Substitutions in an antibody Fv designed against UDP-N-acetylbacillosamine N-acetyltransferase

The target was UDP-N-acetylbacillosamine N-acetyltransferase from Fusobacterium perfoetens, possibly represented by a single domain. The site lay in the C-terminal half of the sequence shown and consisted almost entirely of loops, with one tyrosine contributed by a strand.

Target sequence: MDHDCVIADYTHISIGAHVAGTVNIGECTWIGAGAIVCNNLSICAECMIGAGALVLRNIIDSGTYIGVPAKLKE

Starting Fv: VH: EVKLVESGGGLVKLGGSLKLSCAASGFTFSEHSMSWVRQTPEKRLELVAAINADGSKTYYPDTVKGLFTISRDNAKNTLYLQMSRLKSEDTALYYCTRGFSRSNPLSILAYWGQGTSVTVSS VL: DIVLTQSTSSLSASLGDRVTITCRASQDINGVLSWYQQRPDGTVKLLIYYADDLKSGVPSRFSGSGSGTDYSLTITNLEQEDIATYFCQQISSSGSSTFGGGTKLEIK

Predicted structure:
Amino acid sequence: MDHDCVIADYTHISIGAHVAGTVNIGECTWIGAGAIVCNNLSICAECMIGAGALVLRNIIDSGTYIGVPAKLKE
Amino acid sequence: EVKLVESGGGLVKLGGSLKLSCAASGFTFSEHSMSWVRQTPEKRLELVAAINADGSKTYYPDTVKGLFTISRDNAKNTLYLQMSRLKSEDTALYYCTRGFSRSNPLSILAYWGQGTSVTVSS
Amino acid sequence: DIVLTQSTSSLSASLGDRVTITCRASQDINGVLSWYQQRPDGTVKLLIYYADDLKSGVPSRFSGSGSGTDYSLTITNLEQEDIATYFCQQISSSGSSTFGGGTKLEIK
């Protein structure tokens, strides 16, 4: 996890996850093992970011996001 | 099937008040953010109010802040919009919309109702 | 406020055509760009969210692309039912949301 990040309460950042600089992570959000969150992004509360997922965009709707690039699992 | 049915629109005089309702069915209402979007006679779309799933957070653009109030009754599966001190620019078709998210009021608008018309006249 | 500009307000095309509708943001919106279809009867449907994610149940002839400030919606194999007005919408990390002015698609 890089500098200038804001990590809210009850979050989990799993082993091997990489959170780049200037990232905001909402409360109760889980960053899965080996996931990558690119810089200058916001992830809202109550998200599950799947193992190995690549977050390239802001996430504004709570839910489960998987894949490369990460997409909402409807 | 997700269904959103707006009601309560009509003709109202300048400075008047009106309360819109949206009856929701086909999904767990209490798990989703809800919004009101209006379409002006010029066909422009504007988000005018949003509320998260439990009603603890709301959003209003500056154009209606202090004038419109969004609320929800999760026991009745109903969304409301209270409009006050209505102006001619509030004349529009008002859509009820459902988001994906539960925690944030601003959300991607996955489902839309058919709209209820509000006309503000002198 | 973030302004979304759909530079083409009206577009004519033939059945079976490929059409592209553009949406430009006044600043970077980090991919939170949705596309909506409003049919002539006023019904509105979500087509695309997060710039290029297809909403379930939407035909695959619709696709989205873009990043930063420049986004587009592409319709291939244009059908009669695609006569509609198409709107883009952004949701910013600063907590605001705006719509583009719309692009009306007609069959010539």

Residues were numbered sequentially along each chain, not by an antibody numbering scheme. All structures were predicted, and every statement about binding rested on computed assessments of their interfaces rather than on measurement.

(1) The first variant combined heavy-chain Ile108Met with light-chain Tyr49Lys and Ala51Met, and ranked lower than the starting design, which remained the running best. Heavy-chain Ile108, in CDR-H3, had rested against target Ile60 and Asp61, with a backbone hydrogen bond to the latter. Light-chain Tyr49, a framework residue, had lain against target Leu72 and Glu74 and hydrogen-bonded to Glu74, whereas Ala51 in CDR-L2 had only grazed target Arg57. The variant could not be placed reliably on the target, and no single substitution could be blamed.

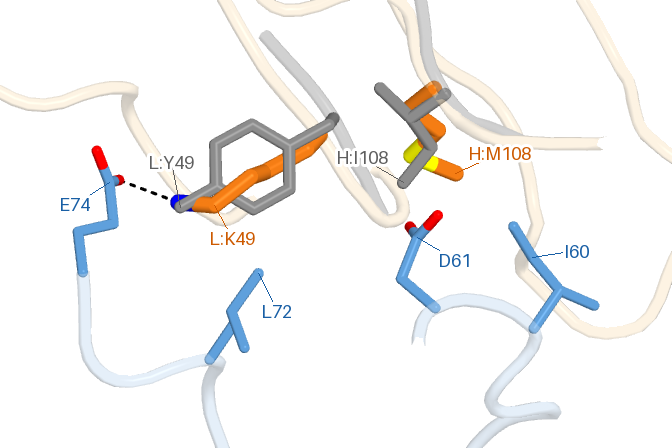
Light-chain Tyr49Lys and heavy-chain Ile108Met beside target Ile60, Asp61, Leu72 and Glu74, with old side chains in gray, new ones in orange and target residues in blue. Here and below, any dashes link polar atoms that lie close in one sampled model; some don't hold up in repeat predictions, and the text doesn't count them.

(2) With heavy-chain Ser101Gly, in CDR-H3, predicted affinity rose sharply. Glycine kept the backbone hydrogen bond to target Asp61 but gave up the serine's packing there and its bond to the target Ser62 backbone. Its heavy-chain neighbours adjusted: Phe100 reached target Glu74, the Arg102 backbone bonded to target Ser62, and Ser103 switched its hydrogen bond from target Ser62 to Glu46. Glycine's conformational freedom may have let the loop settle more favourably, outweighing contacts lost at light-chain Asn30 and Ile91. This variant became the running best.

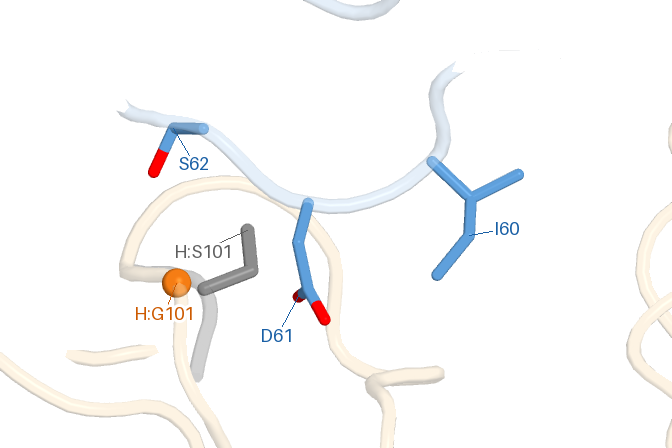
Heavy-chain Ser101Gly with target Ile60, Asp61 and Ser62.

(3) Light-chain Asn30His, in CDR-L1, was predicted to be neutral. Like asparagine, histidine lay against target Asn58; it also bonded to the target Asn40 backbone and restored a main-chain hydrogen bond with Asn58. These and other gains may have been offset by contacts with target Glu74 lost from both binder chains. The running best was unchanged.

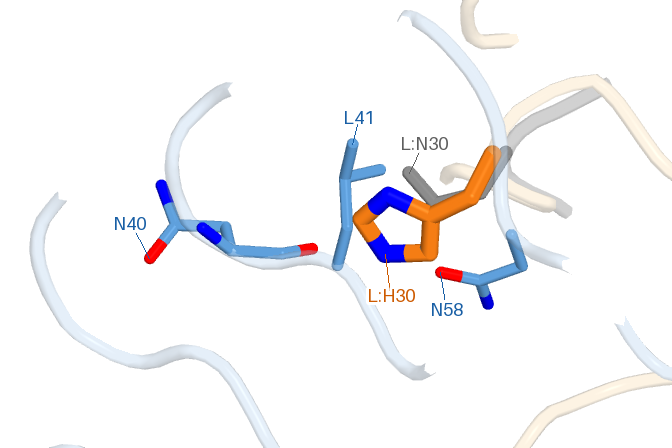
Light-chain Asn30His with target Asn40, Leu41 and Asn58.

(4) Heavy-chain Arg102Lys lowered predicted affinity. The CDR-H3 arginine had packed and formed a salt bridge with target Glu46, while its backbone bonded to target Ser62. Lysine made no persistent contact with the target, suggesting that positive charge alone was insufficient and that the shape and hydrogen-bonding geometry of the side chain mattered. The substitution was discarded.

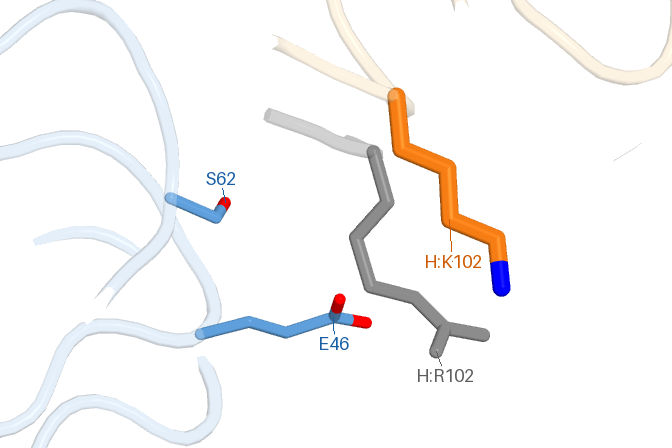
Heavy-chain Arg102Lys with target Glu46 and Ser62.

(5) Light-chain Tyr50Val, in CDR-L2, was predicted to be strongly deleterious. The tyrosine had sat against target Ile59, Ile60 and Tyr65, hydrogen-bonding to Tyr65 and to the backbones of Ile60 and Asp61, while its own backbone bonded to target Arg57. No dependable binding mode emerged with valine, which presumably could replace neither the ring's packing nor the hydroxyl's bonds. Tyrosine was retained.

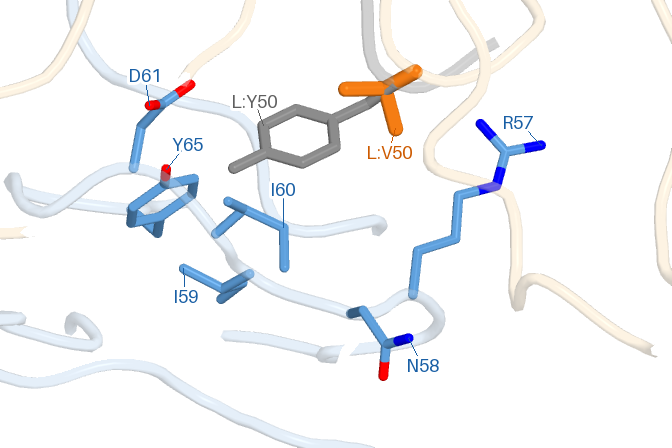
Light-chain Tyr50Val with target Arg57 through Asp61 and Tyr65.

(6) A variant carrying heavy-chain Arg102His and Ser103Thr with light-chain Asn30His ranked higher and became the running best. Heavy-chain His102 exchanged the arginine's salt bridge for hydrogen bonds and packing with both target Glu46 and Ser62, keeping the backbone bond to Ser62. Heavy-chain Thr103 lost the serine's bond to target Glu46 but nestled against Ala45, Glu46 and Ser62 and bonded to the Ala45 backbone. Light-chain His30 regained the main-chain bond with target Asn58. Since Asn30His alone had been neutral, a closer fit of CDR-H3 was a plausible explanation, although neither heavy-chain substitution was tested separately.

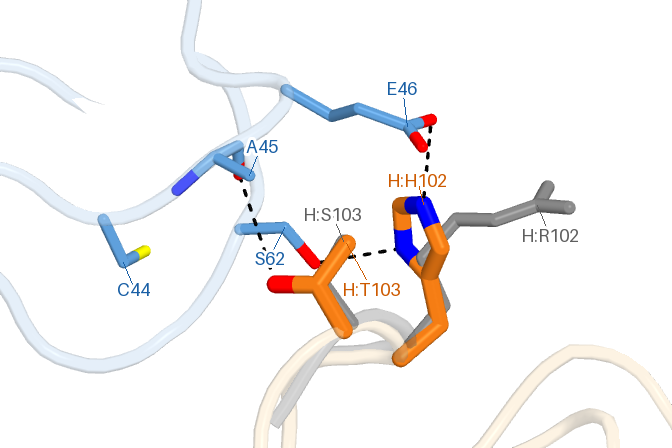
Heavy-chain Arg102His and Ser103Thr with target Cys44, Ala45, Glu46 and Ser62.

(7) Light-chain Leu54Asn left predicted affinity essentially unchanged. Both residues at this CDR-L2 position only brushed target Glu74, so exchanging a hydrophobic side chain for a polar one probably mattered little to the interface. Light-chain His30 gained a hydrogen bond to the target Asn40 backbone without evident benefit, and the substitution was not kept.

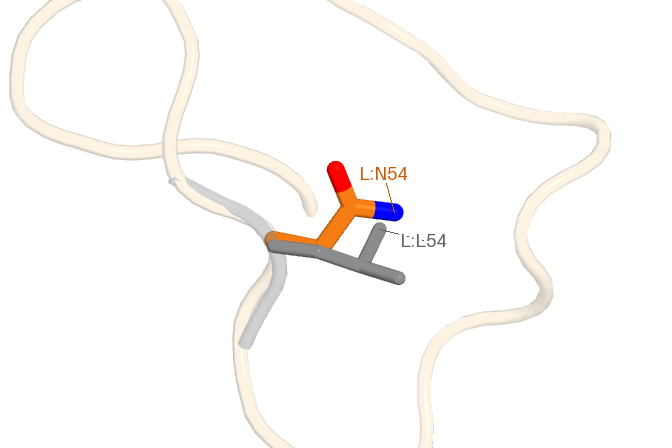
Light-chain Leu54Asn, with no target residue near enough to be drawn.

(8) When heavy-chain Phe100His and Gly101Glu were combined with light-chain Ser56Leu, predicted affinity fell steeply. In the running best, heavy-chain Phe100 contacted target Asp61, Leu72 and Glu74, the heavy-chain Gly101 backbone bonded to Asp61, and light-chain Ser56 bonded to Glu74 through both backbone and side chain. The variant gave no reliable complex and was discarded. Glutamate may have restricted the loop and brought a negative charge near target Asp61, but its effect could not be separated from the other two.

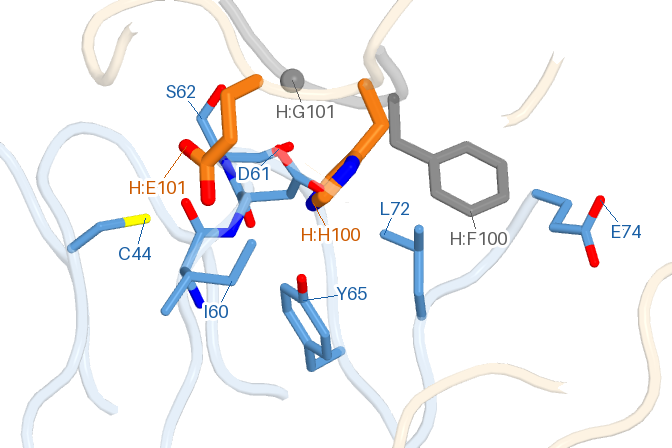
Heavy-chain Phe100His and Gly101Glu, superimposed on the earlier design's pose, with target residues including Asp61, Ser62, Leu72 and Glu74.

(9) Light-chain Tyr50Trp ranked far lower than the running best. The tyrosine's network with target Arg57, Ile59, Ile60, Asp61 and Tyr65 gave way to a complex too uncertain to interpret. Aromatic character alone was apparently not enough: the indole is bulkier and has no hydroxyl to offer the target backbone. The substitution was not adopted.

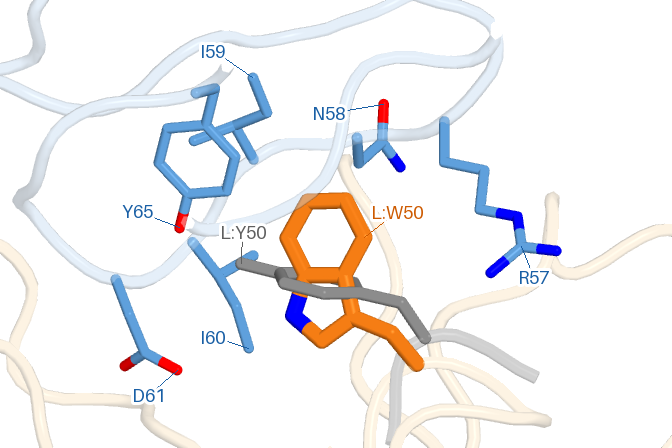
Light-chain Tyr50Trp with target Arg57 through Asp61 and Tyr65.

(10) Heavy-chain Asn104Trp and Leu106Ile, together with light-chain Ser56Asn, were predicted to be deleterious. In CDR-H3, Asn104 had hydrogen-bonded to the target Ile60 backbone, whereas tryptophan merely skimmed target Cys44 and Ala45; heavy-chain position 106 stayed peripheral. Light-chain Asn56 kept the backbone bond to target Glu74 but replaced the side-chain bond with packing, and heavy-chain Thr103 lost its bond to target Ala45. The lost hydrogen bonds together offered a likely explanation, and none of the substitutions was carried forward.

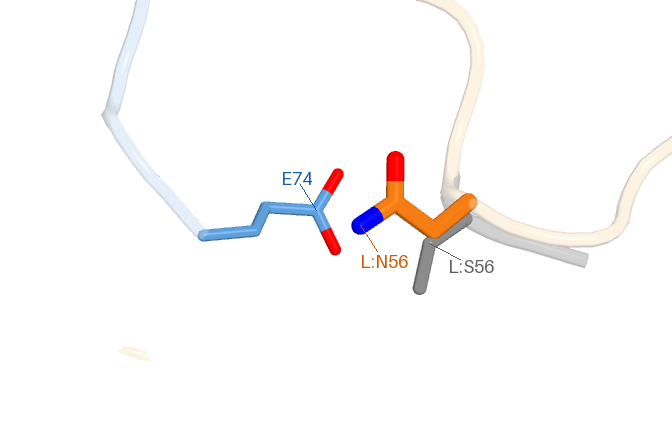
Light-chain Ser56Asn with target Glu74.

(11) With heavy-chain Asn104Phe and Leu106Met plus light-chain Tyr49Arg, predicted affinity fell. Light-chain Arg49 preserved the packing against target Leu72 and Glu74, formed a salt bridge with Glu74 and bonded to the Leu72 backbone. In the heavy chain, however, Phe104 lacked the bond to target Ile60, Met106 remained marginal, Phe100 lost contact with target Glu74, and Thr103 lost its bond to target Ala45 and its packing with Ser62. These losses could have masked any benefit from the arginine. The running best stood.

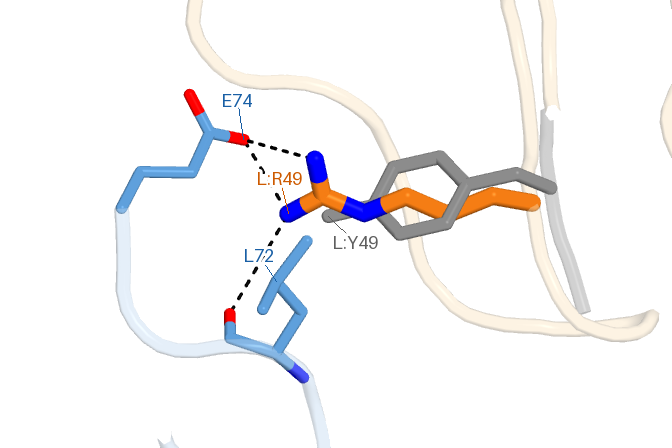
Light-chain Tyr49Arg with target Leu72 and Glu74.

(12) Light-chain Val32Arg, in CDR-L1, caused a large fall in predicted affinity. Valine had fitted against target Asn58 and Ile60, and the arginine variant had no well-defined position on the target. A long, charged side chain was probably hard to accommodate where a compact one had met the hydrophobic isoleucine. Valine was retained.

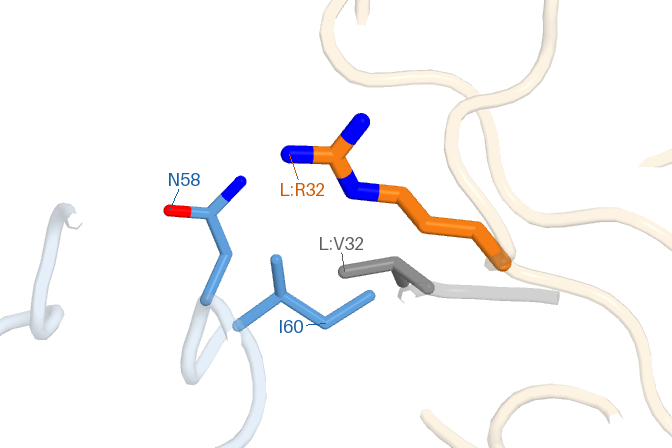
Light-chain Val32Arg with target Asn58 and Ile60.

(13) Heavy-chain Asn104Leu ranked lower and was discarded. Leucine resembles asparagine in size but lacks its amide; it lost the hydrogen bond to the target Ile60 backbone and made only glancing contact with target Cys44 and Ile60. Heavy-chain Phe100 and His102 also lost contacts, although hydrogen bonds appeared elsewhere. This single substitution supported the inference that the amide helped to anchor CDR-H3, consistent with variants 10 and 11.

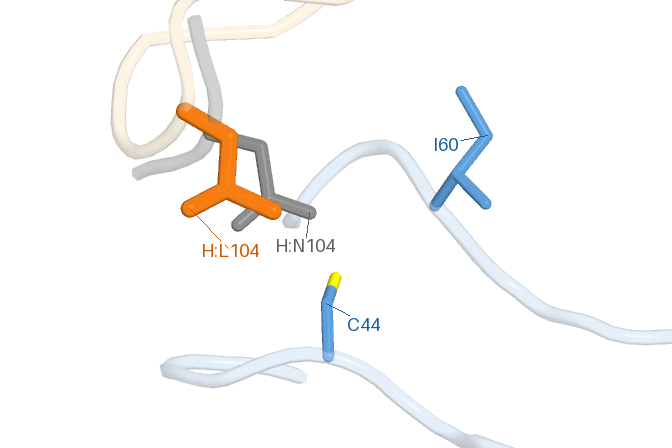
Heavy-chain Asn104Leu with target Cys44 and Ile60.

(14) For light-chain Tyr50Arg, the predicted effect was severely deleterious. No trustworthy complex was obtained, and the substitution was dropped. Although arginine can donate hydrogen bonds, its flexible, charged side chain presumably could not reproduce the tyrosine's fit against target Ile59, Ile60 and Tyr65. Together with the valine and tryptophan variants, this pointed to a specific preference for the phenol group.

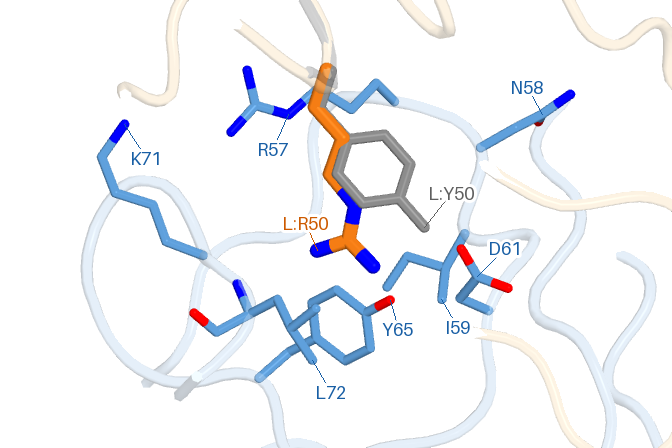
Light-chain Tyr50Arg, superimposed on the earlier design's pose, with target residues including Arg57, Ile59, Asp61 and Tyr65.

(15) Heavy-chain Ser107Ile, in CDR-H3, reduced predicted affinity. The serine's hydrogen bond to target Asp61 was replaced by nonpolar contact, and heavy-chain His102 no longer packed against target Ser62. Covering a carboxylate with hydrocarbon while removing one of its hydrogen-bond partners was probably unfavourable. Serine was retained.

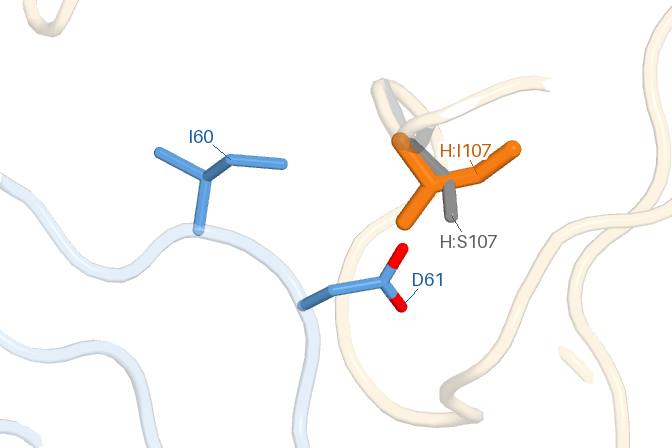
Heavy-chain Ser107Ile with target Ile60 and Asp61.

(16) The combination of heavy-chain Leu106Glu and Ser107Gly with light-chain Tyr49Phe ranked lower than the running best. Heavy-chain Glu106, like leucine, scarcely reached the target, and Gly107 lost the hydrogen bond to target Asp61. Light-chain Phe49 still met target Leu72 but neither packed against nor bonded to Glu74. Removing hydroxyl partners from both acidic residues was a plausible cause, although the individual effects were unresolved. The variant was set aside.

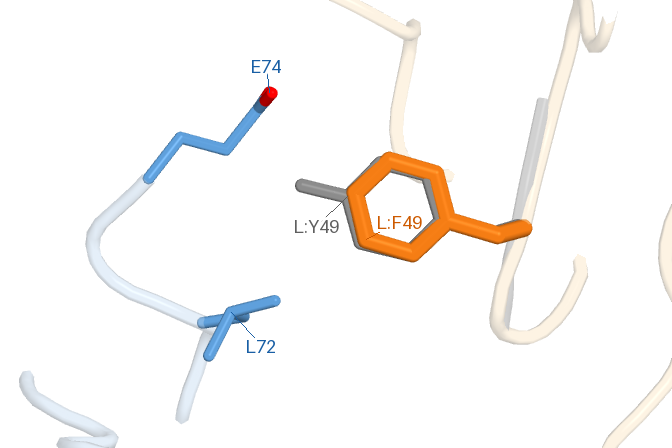
Light-chain Tyr49Phe with target Leu72 and Glu74.

(17) Light-chain His30Phe ranked about level with the running best. Phenylalanine preserved the packing and main-chain hydrogen bond with target Asn58 and added contact with target Leu41. A bond between backbones needs no particular side chain, which may explain why this substitution, like Asn30His, made little difference. Histidine was kept.

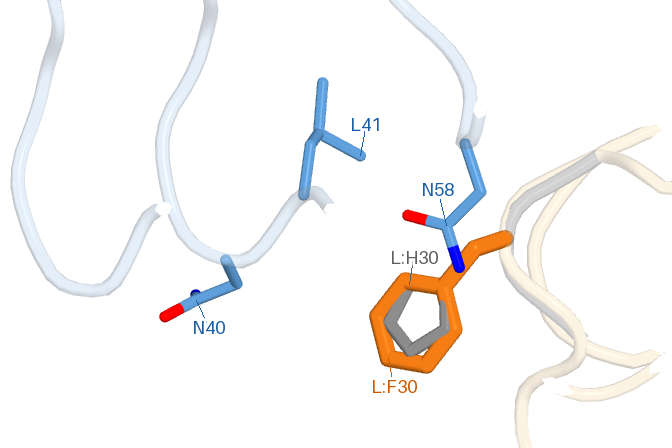
Light-chain His30Phe with target Asn40, Leu41 and Asn58.

(18) Light-chain Asp52Trp, in CDR-L2, was predicted to be beneficial and was carried forward. Aspartate had formed salt bridges with target Arg57 and Lys71, whereas tryptophan lay against target Arg57 and Pro69. Neighbouring light-chain Asp53 also lost its salt bridge to target Lys71. Surface salt bridges often contribute little because water competes for the charges, so a broad indole against arginine and proline may have been worth more.

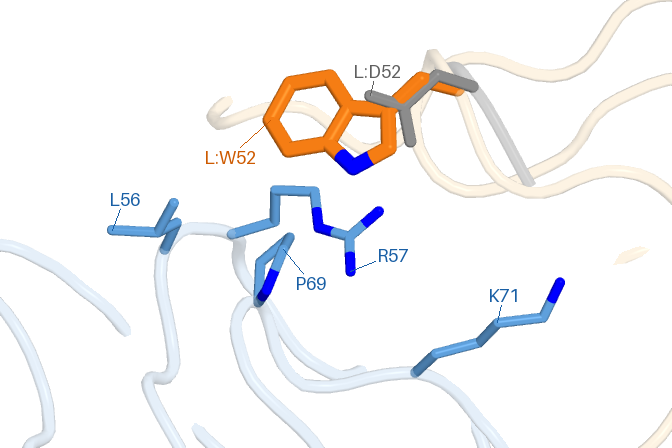
Light-chain Asp52Trp with target Leu56, Arg57, Pro69 and Lys71.

Variant 18 was the overall best. It ranked far higher than the starting design, and its interface was predicted with confidence. It carried heavy-chain Ser101Gly, Arg102His and Ser103Thr, and light-chain Asn30His and Asp52Trp.

Final Fv: VH: EVKLVESGGGLVKLGGSLKLSCAASGFTFSEHSMSWVRQTPEKRLELVAAINADGSKTYYPDTVKGLFTISRDNAKNTLYLQMSRLKSEDTALYYCTRGFGHTNPLSILAYWGQGTSVTVSS VL: DIVLTQSTSSLSASLGDRVTITCRASQDIHGVLSWYQQRPDGTVKLLIYYAWDLKSGVPSRFSGSGSGTDYSLTITNLEQEDIATYFCQQISSSGSSTFGGGTKLEIK

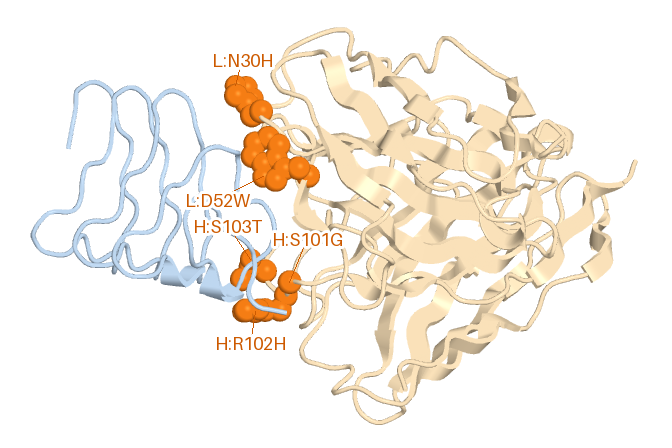
The whole final complex, with the target in pale blue, the binder in pale orange and side chains differing from the starting design as orange spheres.

Overall, the predictions favoured a binder that engaged the target segment from Arg57 to Ser62 with both chains. In the light chain, Tyr50 was central, combining ring packing with hydrogen bonds to the target backbone and Tyr65. Light-chain Val32 and Ile91 supplied aliphatic contact with target Ile60, and tryptophan at light-chain position 52, against target Arg57 and Pro69, was preferred to aspartate. Light-chain Tyr49 and Ser56 offered hydroxyls to target Glu74, although they were altered only in combinations. Light-chain positions 30 and 54 tolerated the substitutions tried.

In the heavy chain, the predictions favoured glycine at position 101, flanked by Phe100 against target Asp61, Leu72 and Glu74 and by the His102 and Thr103 pair against target Glu46 and Ser62. Small hydrogen-bonding side chains were preferred further along the loop, with heavy-chain Asn104 meeting the target Ile60 backbone and heavy-chain Ser107 meeting target Asp61. The predictions argued against replacing light-chain Tyr50, putting a long charged residue at light-chain position 32, relying on charge alone at heavy-chain position 102, or trading the hydrogen bonds at heavy-chain positions 104 and 107 for hydrophobic bulk.